# Side-chain swaps in a minibinder against peptidyl-tRNA hydrolase

The target was peptidyl-tRNA hydrolase.

Target sequence: MGLKQVLLLRDDVGMSCGKMISQGSHACLKAYRKLEDGKAEEWLNTGGKKIALAVSEEELIKRFQRAKDQGLTAAMVKDAGMTEIEPGTKTAAAIGPDKESEVDKVTGDLKLMK

Starting binder sequence: GSDFDFDFDFLFLKGGTPAEQDFQLDYARLYQAVKKSGDKEALAAFEADAKAFAELLERRRRRR

The predicted pose of the binder on its target:
Amino acid sequence: MGLKQVLLLRDDVGMSCGKMISQGSHACLKAYRKLEDGKAEEWLNTGGKKIALAVSEEELIKRFQRAKDQGLTAAMVKDAGMTEIEPGTKTAAAIGPDKESEVDKVTGDLKLMK
Amino acid sequence: GSDFDFDFDFLFLKGGTPAEQDFQLDYARLYQAVKKSGDKEALAAFEADAKAFAELLERRRRRR
Repeated sequence: MGLKQVLLLRDDVGMSCGKMISQGSHACLKAYRKLEDGKAEEWLNTGGKKIALAVSEEELIKRFQRAKDQGLTAAMVKDAGMTEIEPGTKTAAAIGPDKESEVDKVTGDLKLMK
Repeated sequence: GSDFDFDFDFLFLKGGTPAEQDFQLDYARLYQAVKKSGDKEALAAFEADAKAFAELLERRRRRR
């Protein structure tokens, strides 16, 4: 069983496609920085598997907290955008990289449908 | 280009294991998508992160 990272991307805040990708990539990097060197190397050497899922704010927060409660690597991205939204709007999160079976316990039921 | 310019093709294809190169190629695909979106703030942020990622990969490689 390999390592997997899941990127949760808010699709309910009016972000452009480019912004969604950029915020997800930022989440990926934030989580990657937290990895011990051995796990980082293992993930990349096995293909750096990443899965992106669109989520509501509620699901983003719930899944992020569940990942932390399970001891998984997790990172949250907050965006200060140019729009009149509150500073710190949560836009994306990364869960993992961790063992695929453990990541699936947190995100597996998201199955593209909200 | 110069050292660590944001030439994504150049940056993503330098060195590393085959798996690291595959991971870097994913970033090149995402870069093109962000660029095509026309969102310049998103592009600048993506470029900064790509540079930070490349630097981190290099530091970890040197520790071997």

All structures and effects on binding described here were predicted by a model, and none was measured in a laboratory.

1. The first variant was Leu30Asn + Phe53Leu. Leu30, in the binder's second helix, had rested against target Ile21, and Phe53, in its third helix, against target Leu29 and Tyr32. Computed binding went up, and the variant became the parent sequence. Both new residues kept those partners, while binder Phe23 gained contact with target Cys28 and Tyr32, and binder Ala19 with target Leu44. The smaller leucine may have let the second helix settle closer around Tyr32, although the pairing left each swap's share unknown.

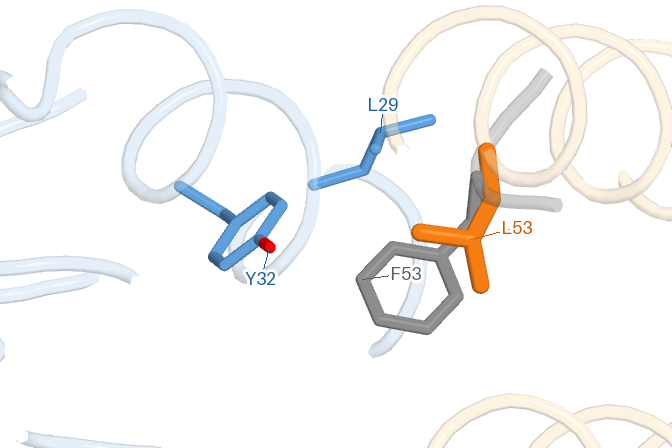
Phe53Leu, with the old side chain in gray, the new one in orange, and target Leu29 and Tyr32 in blue. Dashes in these pictures mark polar contacts in a single prediction; the description keeps to bonds found in a majority of the models.

2. Arg60Lys changed a third-helix arginine that had hydrogen-bonded to the target backbone at Tyr32 and Leu35, lain against Tyr32, Asp37 and Ala40, and formed a salt bridge with Asp37. Computed binding held about level, and the parent sequence was kept. Lysine retained the salt bridge and the Tyr32 packing but not the backbone bonds. Elsewhere, binder Ala19 reached target Asn45 and binder Leu56 left target Arg33. The positive charge seemed to matter more than arginine's extra hydrogen bonds.

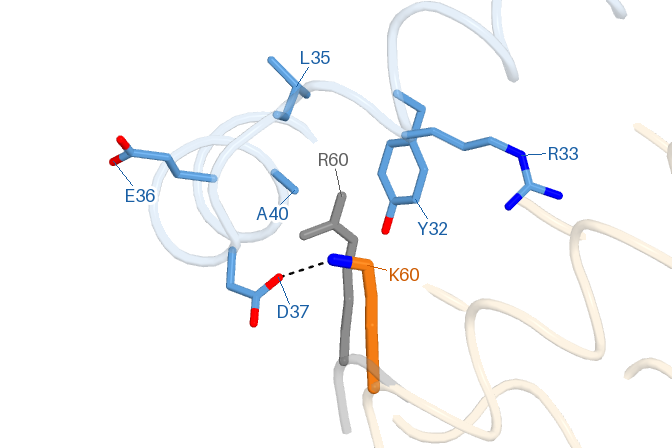
Arg60Lys beside target Tyr32, Arg33, Leu35, Glu36, Asp37 and Ala40.

3. Both swaps in Ala42Gly + Leu53Met lay in the third helix. Ala42 had touched target Lys19 and made a backbone hydrogen bond to target Ser22, while Leu53 had met target Leu29 and Tyr32. Computed binding went down sharply, and the model could not place the binder with confidence. Glycine may have loosened the helix, or methionine may have fitted less snugly than leucine.

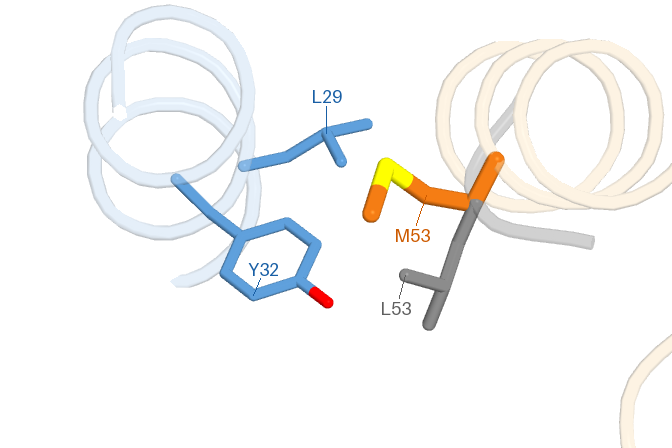
Leu53Met laid onto the parent's pose, with target Leu29 and Tyr32.

4. Ala19Ile + Leu57Val enlarged a second-helix residue that had touched target Leu44 and shortened a third-helix residue that had touched target Tyr32. With this pair, computed binding went down. The binder shifted: Ile19 had no stable partner, Val57 met both Tyr32 and Leu44, and binder Phe8 reached target Ile21. Both new side chains branch close to the backbone, which can be awkward in a helix, and either could have disturbed the fit.

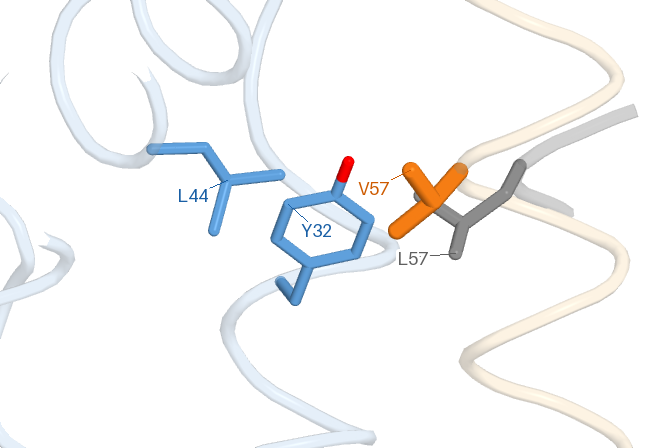
Leu57Val with target Tyr32 and Leu44.

5. Phe23Leu + Phe46Met replaced two aromatic rings. Phe23, in the second helix, had sat among target Cys28, Tyr32, Trp43 and Leu44, and Phe46, in the third, had lain over target Ser22 and Ser25. Computed binding dropped steeply, leaving no reliable model of the complex. Leucine may have been too small for the hydrophobic patch around Trp43, but this variant alone could not separate the swaps.

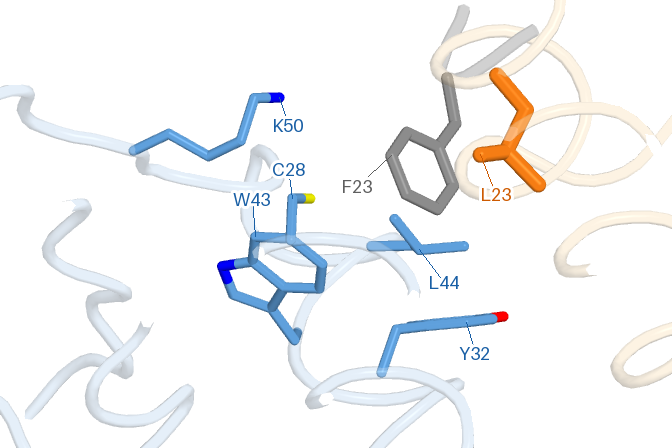
Phe23Leu laid onto the parent's pose, among target Cys28, Tyr32, Trp43, Leu44 and Lys50.

6. In Asp39Asn + Asp49Thr, two acidic side chains became neutral. Asp39, in a binder loop, had hydrogen-bonded to target Ser16. Asp49, in the third helix, had hydrogen-bonded to target His26 and leaned on both His26 and Leu29. Computed binding went far down, and the binder's position became uncertain. A carboxylate is a strong hydrogen-bond acceptor, and at least one of these sites probably depended on it.

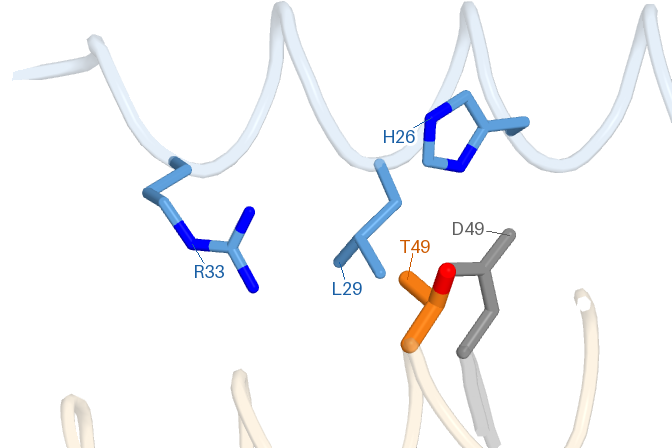
Asp49Thr laid onto the parent's pose, near target His26, Leu29 and Arg33.

7. Ala52Tyr put a large ring at a third-helix position that had only grazed target Leu29 and Arg33. Computed binding was essentially unchanged, and the swap was not carried forward. The tyrosine lay against both residues and hydrogen-bonded to Arg33. The position apparently had room to spare, perhaps at the rim of the interface, where added contacts compete with water.

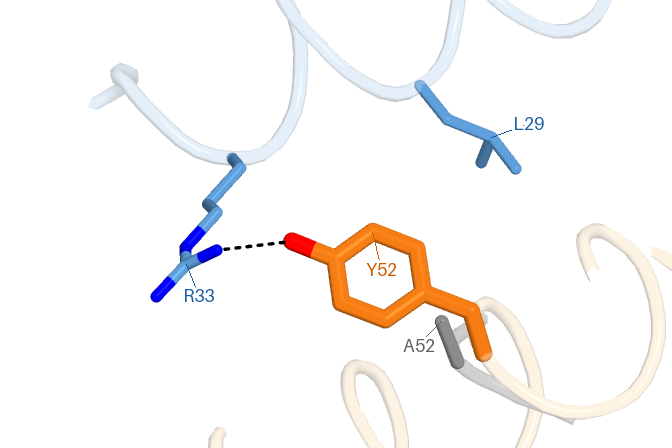
Ala52Tyr with target Leu29 and Arg33.

8. Arg60Ala put a methyl group in place of the side chain that had paired with target Asp37 and bonded to the target backbone at Tyr32 and Leu35. This single swap sent computed binding down a long way, and no dependable pose emerged. Since lysine had been tolerated, the likely requirement was a long, positively charged side chain able to reach Asp37.

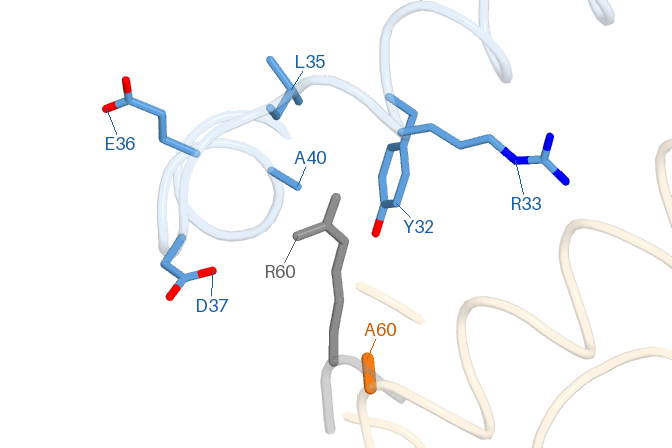
Arg60Ala beside target Tyr32, Arg33, Leu35, Glu36, Asp37 and Ala40.

9. Glu41Met + Arg60His altered both ends of the third helix, where Glu41 had touched target Met82 and Arg60 had engaged target Asp37 and its neighbours. Computed binding fell heavily, and the model found no convincing arrangement of the two proteins. Histidine, shorter than arginine and mostly uncharged at neutral pH, probably could not maintain the salt bridge. Any effect of Met41 remained unresolved.

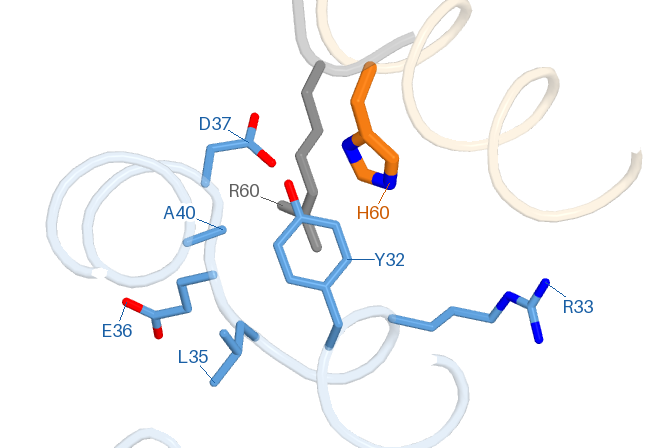
Arg60His laid onto the parent's pose, with target Tyr32, Leu35, Asp37, Ala40 and their neighbours.

10. Ala19Gly + Phe23Pro changed the second helix, where Ala19 had met target Leu44 and Phe23 had nestled among target Cys28, Tyr32, Trp43 and Leu44. Computed binding went down by a wide margin, with no trustworthy placement of the binder. Proline removed both the aromatic ring and a backbone hydrogen-bond donor, and glycine also tends to destabilize helices. Lost packing and a damaged helix were therefore both plausible causes.

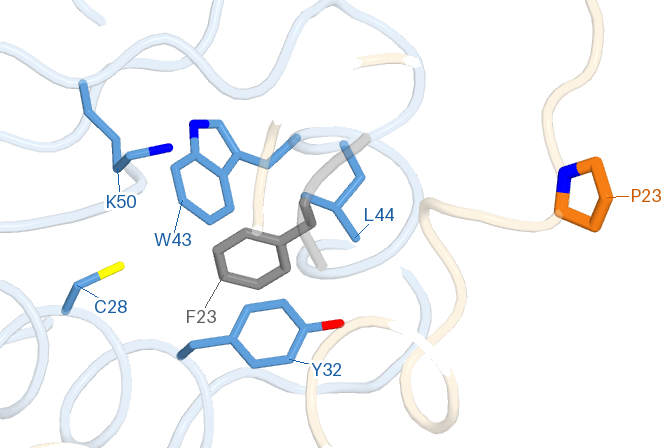
Phe23Pro laid onto the parent's pose, among target Cys28, Tyr32, Trp43, Leu44 and Lys50.

11. Leu53Lys replaced the leucine that had rested on target Leu29 and Tyr32. Computed binding plunged, and the complex could no longer be modelled with confidence. Lysine would probably have had to shed water from its charged tip to lie on this largely nonpolar surface, a cost that neither phenylalanine nor leucine had faced.

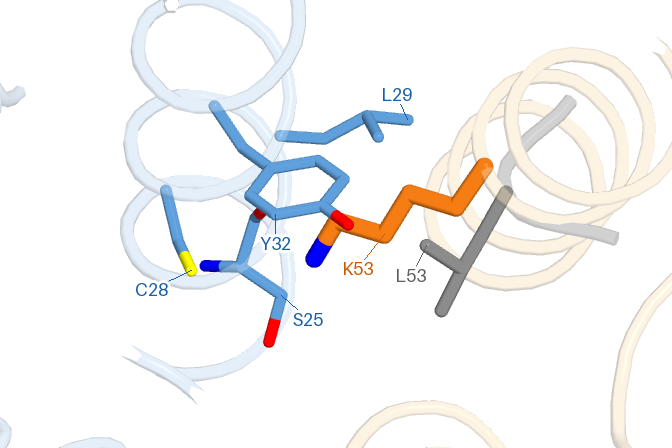
Leu53Lys laid onto the parent's pose, with target Ser25, Cys28, Leu29 and Tyr32.

12. Leu56Met + Leu57Phe exchanged adjacent third-helix leucines. Both had touched target Tyr32, and Leu56 had also touched target Arg33. Computed binding went down. The new residues kept those partners, Phe57 added target Leu44, and binder Arg60 gained a hydrogen bond to Tyr32, but binder Phe23 lost its contact with that tyrosine. The new ring may have crowded Phe23, though Met56 could also have contributed. As in variant 4, reaching Leu44 from position 57 brought no net benefit.

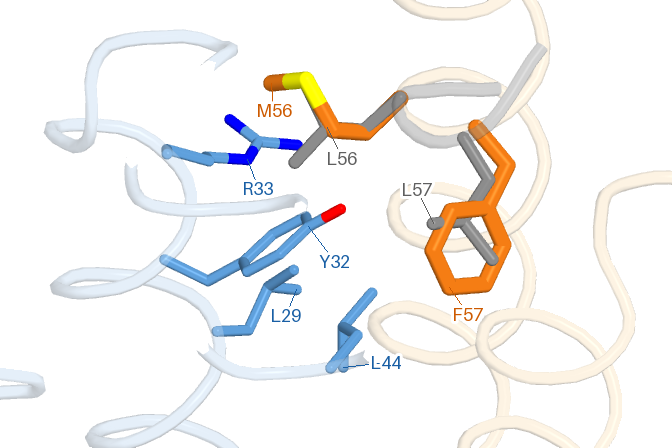
Leu56Met + Leu57Phe with target Leu29, Tyr32, Arg33 and Leu44.

13. Asp49Tyr changed only the aspartate that had hydrogen-bonded to target His26 and lain against target Leu29. A large fall in computed binding followed, and the model settled on no credible pose. Together with variant 6, this suggested that the site suited a compact carboxylate, although lost charge and added bulk could not be told apart.

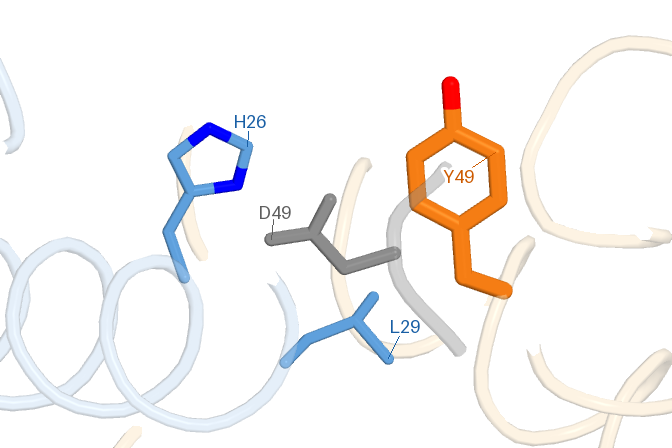
Asp49Tyr laid onto the parent's pose, with target His26 and Leu29.

14. Phe46Met, this time alone, replaced the ring that had covered target Ser22 and Ser25. Computed binding went up markedly, and this variant became the parent sequence. Met46 kept only Ser22, and binder Ala19 gained target Asn45. Hydrogen bonds were lost between binder Tyr27 and the Ser25 backbone and between the backbone of binder Ala42 and Ser22. These contacts did not explain the gain, though a flexible chain may have fitted the small serines better than a rigid ring. The result pointed to Phe23Leu as the likely liability in variant 5.

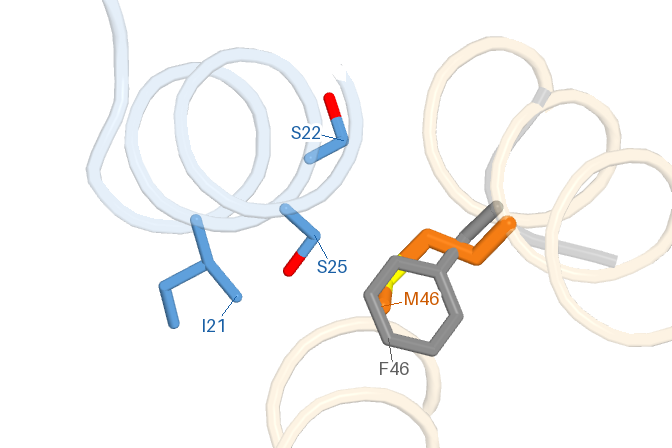
Phe46Met with target Ile21, Ser22 and Ser25.

15. Asn30Leu restored the starting residue where asparagine had been touching target Ile21. Computed binding scarcely moved, so the parent sequence kept Asn30. Leucine also met Ile21. Binder Phe23 gained target Lys50, binder Tyr27 bonded to the target backbone at Ser25 and Leu29, and binder Ala19 lost target Asn45. The tolerance at position 30 suggested that Phe53Leu had driven the gain in variant 1, although Met46 had since changed the background.

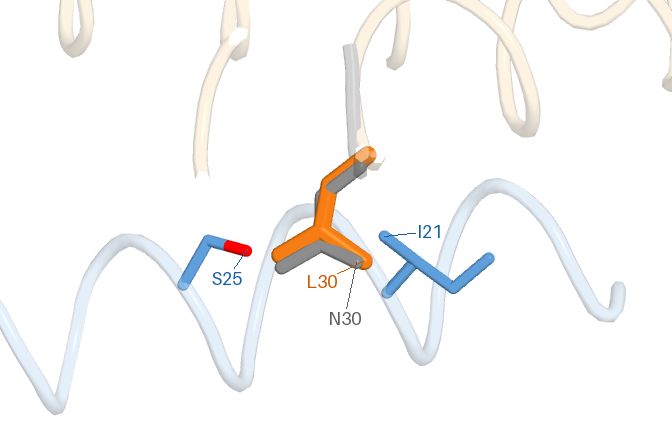
Asn30Leu with target Ile21 and Ser25.

16. Asp26Gly + Arg60Asn replaced two salt-bridging residues: Asp26, in the second helix, had paired with target Lys50, and Arg60 with target Asp37. Computed binding went down greatly. Gly26 made no lasting contact, Asn60 only brushed target Tyr32, and binder Leu57 lost that tyrosine. New contacts from binder Glu41 to target Lys19 and Thr83, and from binder Ala42 to target Gly18, did not compensate. The result fitted a need for positive charge at position 60 but left the importance of Asp26 open.

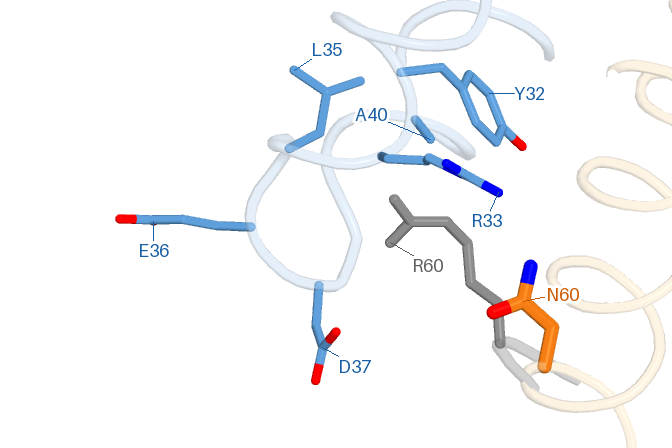
Arg60Asn beside target Tyr32, Arg33, Leu35, Glu36, Asp37 and Ala40.

17. Val34Ile + Arg63Val altered a second-helix valine that had sat against target Gly18 and Ile21, and a third-helix arginine that had formed another salt bridge to target Asp37. Computed binding fell far below that of the parent sequence. The binder moved, neither new residue held a consistent contact, and binder Met46 left target Ser22. Extra bulk at the close approach to Gly18, loss of the salt bridge, or both may have displaced it.

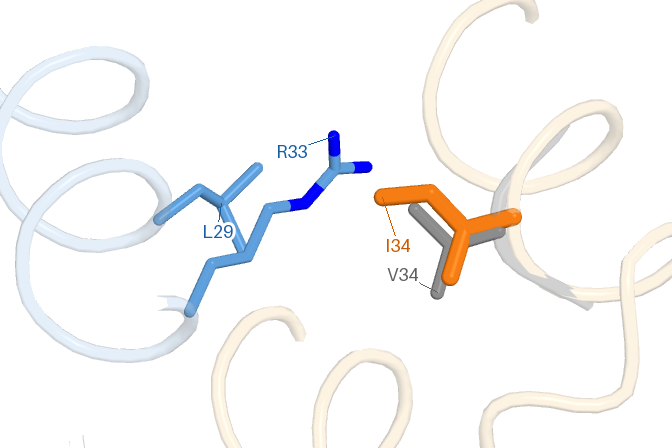
Val34Ile with target Leu29 and Arg33, the parent binder laid onto the variant's pose.

18. Ala52Glu placed an acid where alanine had made only glancing contact with target Leu29 and Arg33. Computed binding stayed about the same, and the parent sequence was retained. Glu52 lay against Leu29 and formed a salt bridge with Arg33, while binder Glu41 gained one with target Lys19. As with tyrosine here, added contacts brought no clear advantage, possibly because exposed polar groups were already well satisfied by water.

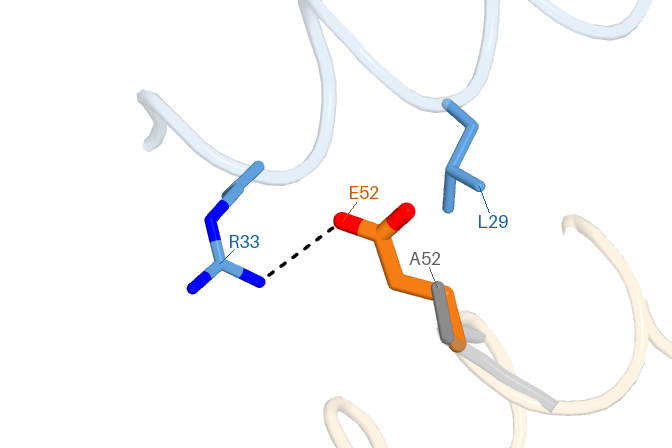
Ala52Glu with target Leu29 and Arg33.

The best design overall was variant 14, which carried Leu30Asn + Phe46Met + Phe53Leu. Its computed binding was far above that of the starting binder, and its interface was predicted with confidence.

Final binder sequence: GSDFDFDFDFLFLKGGTPAEQDFQLDYARNYQAVKKSGDKEALAAMEADAKALAELLERRRRRR

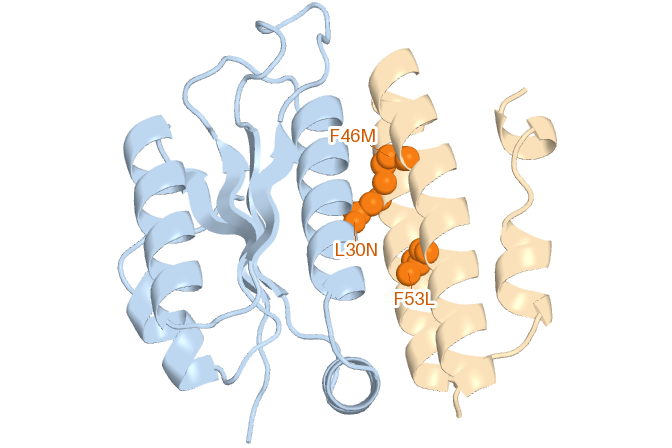
The final complex, with the target in pale blue, the binder in pale orange, and the side chains from Leu30Asn + Phe46Met + Phe53Leu as orange spheres.

The predictions favored a binder that covered target Cys28, Leu29, Tyr32, Trp43 and Leu44 with nonpolar side chains, namely an aromatic ring at binder position 23 and leucines at 53, 56 and 57. They also favored flexible methionine over phenylalanine at position 46, opposite target Ser22, the one gain traced to a single swap. Two polar anchors appeared to carry the rest: a compact acid at binder position 49 for target His26, and a long cation at position 60, arginine or lysine, for target Asp37. Binder Asp26, Val34, Asp39 and Arg63 seemed worth keeping, though each was changed only as part of a pair.

The predictions disfavored a lysine at binder position 53, a bulky ring at 49 and a short or neutral residue at 60. Every variant that put glycine or proline into the contacting helices also fared badly, though always with a second swap present. Positions 30 and 52 accepted quite different side chains, and additional contacts there did not by themselves raise computed binding.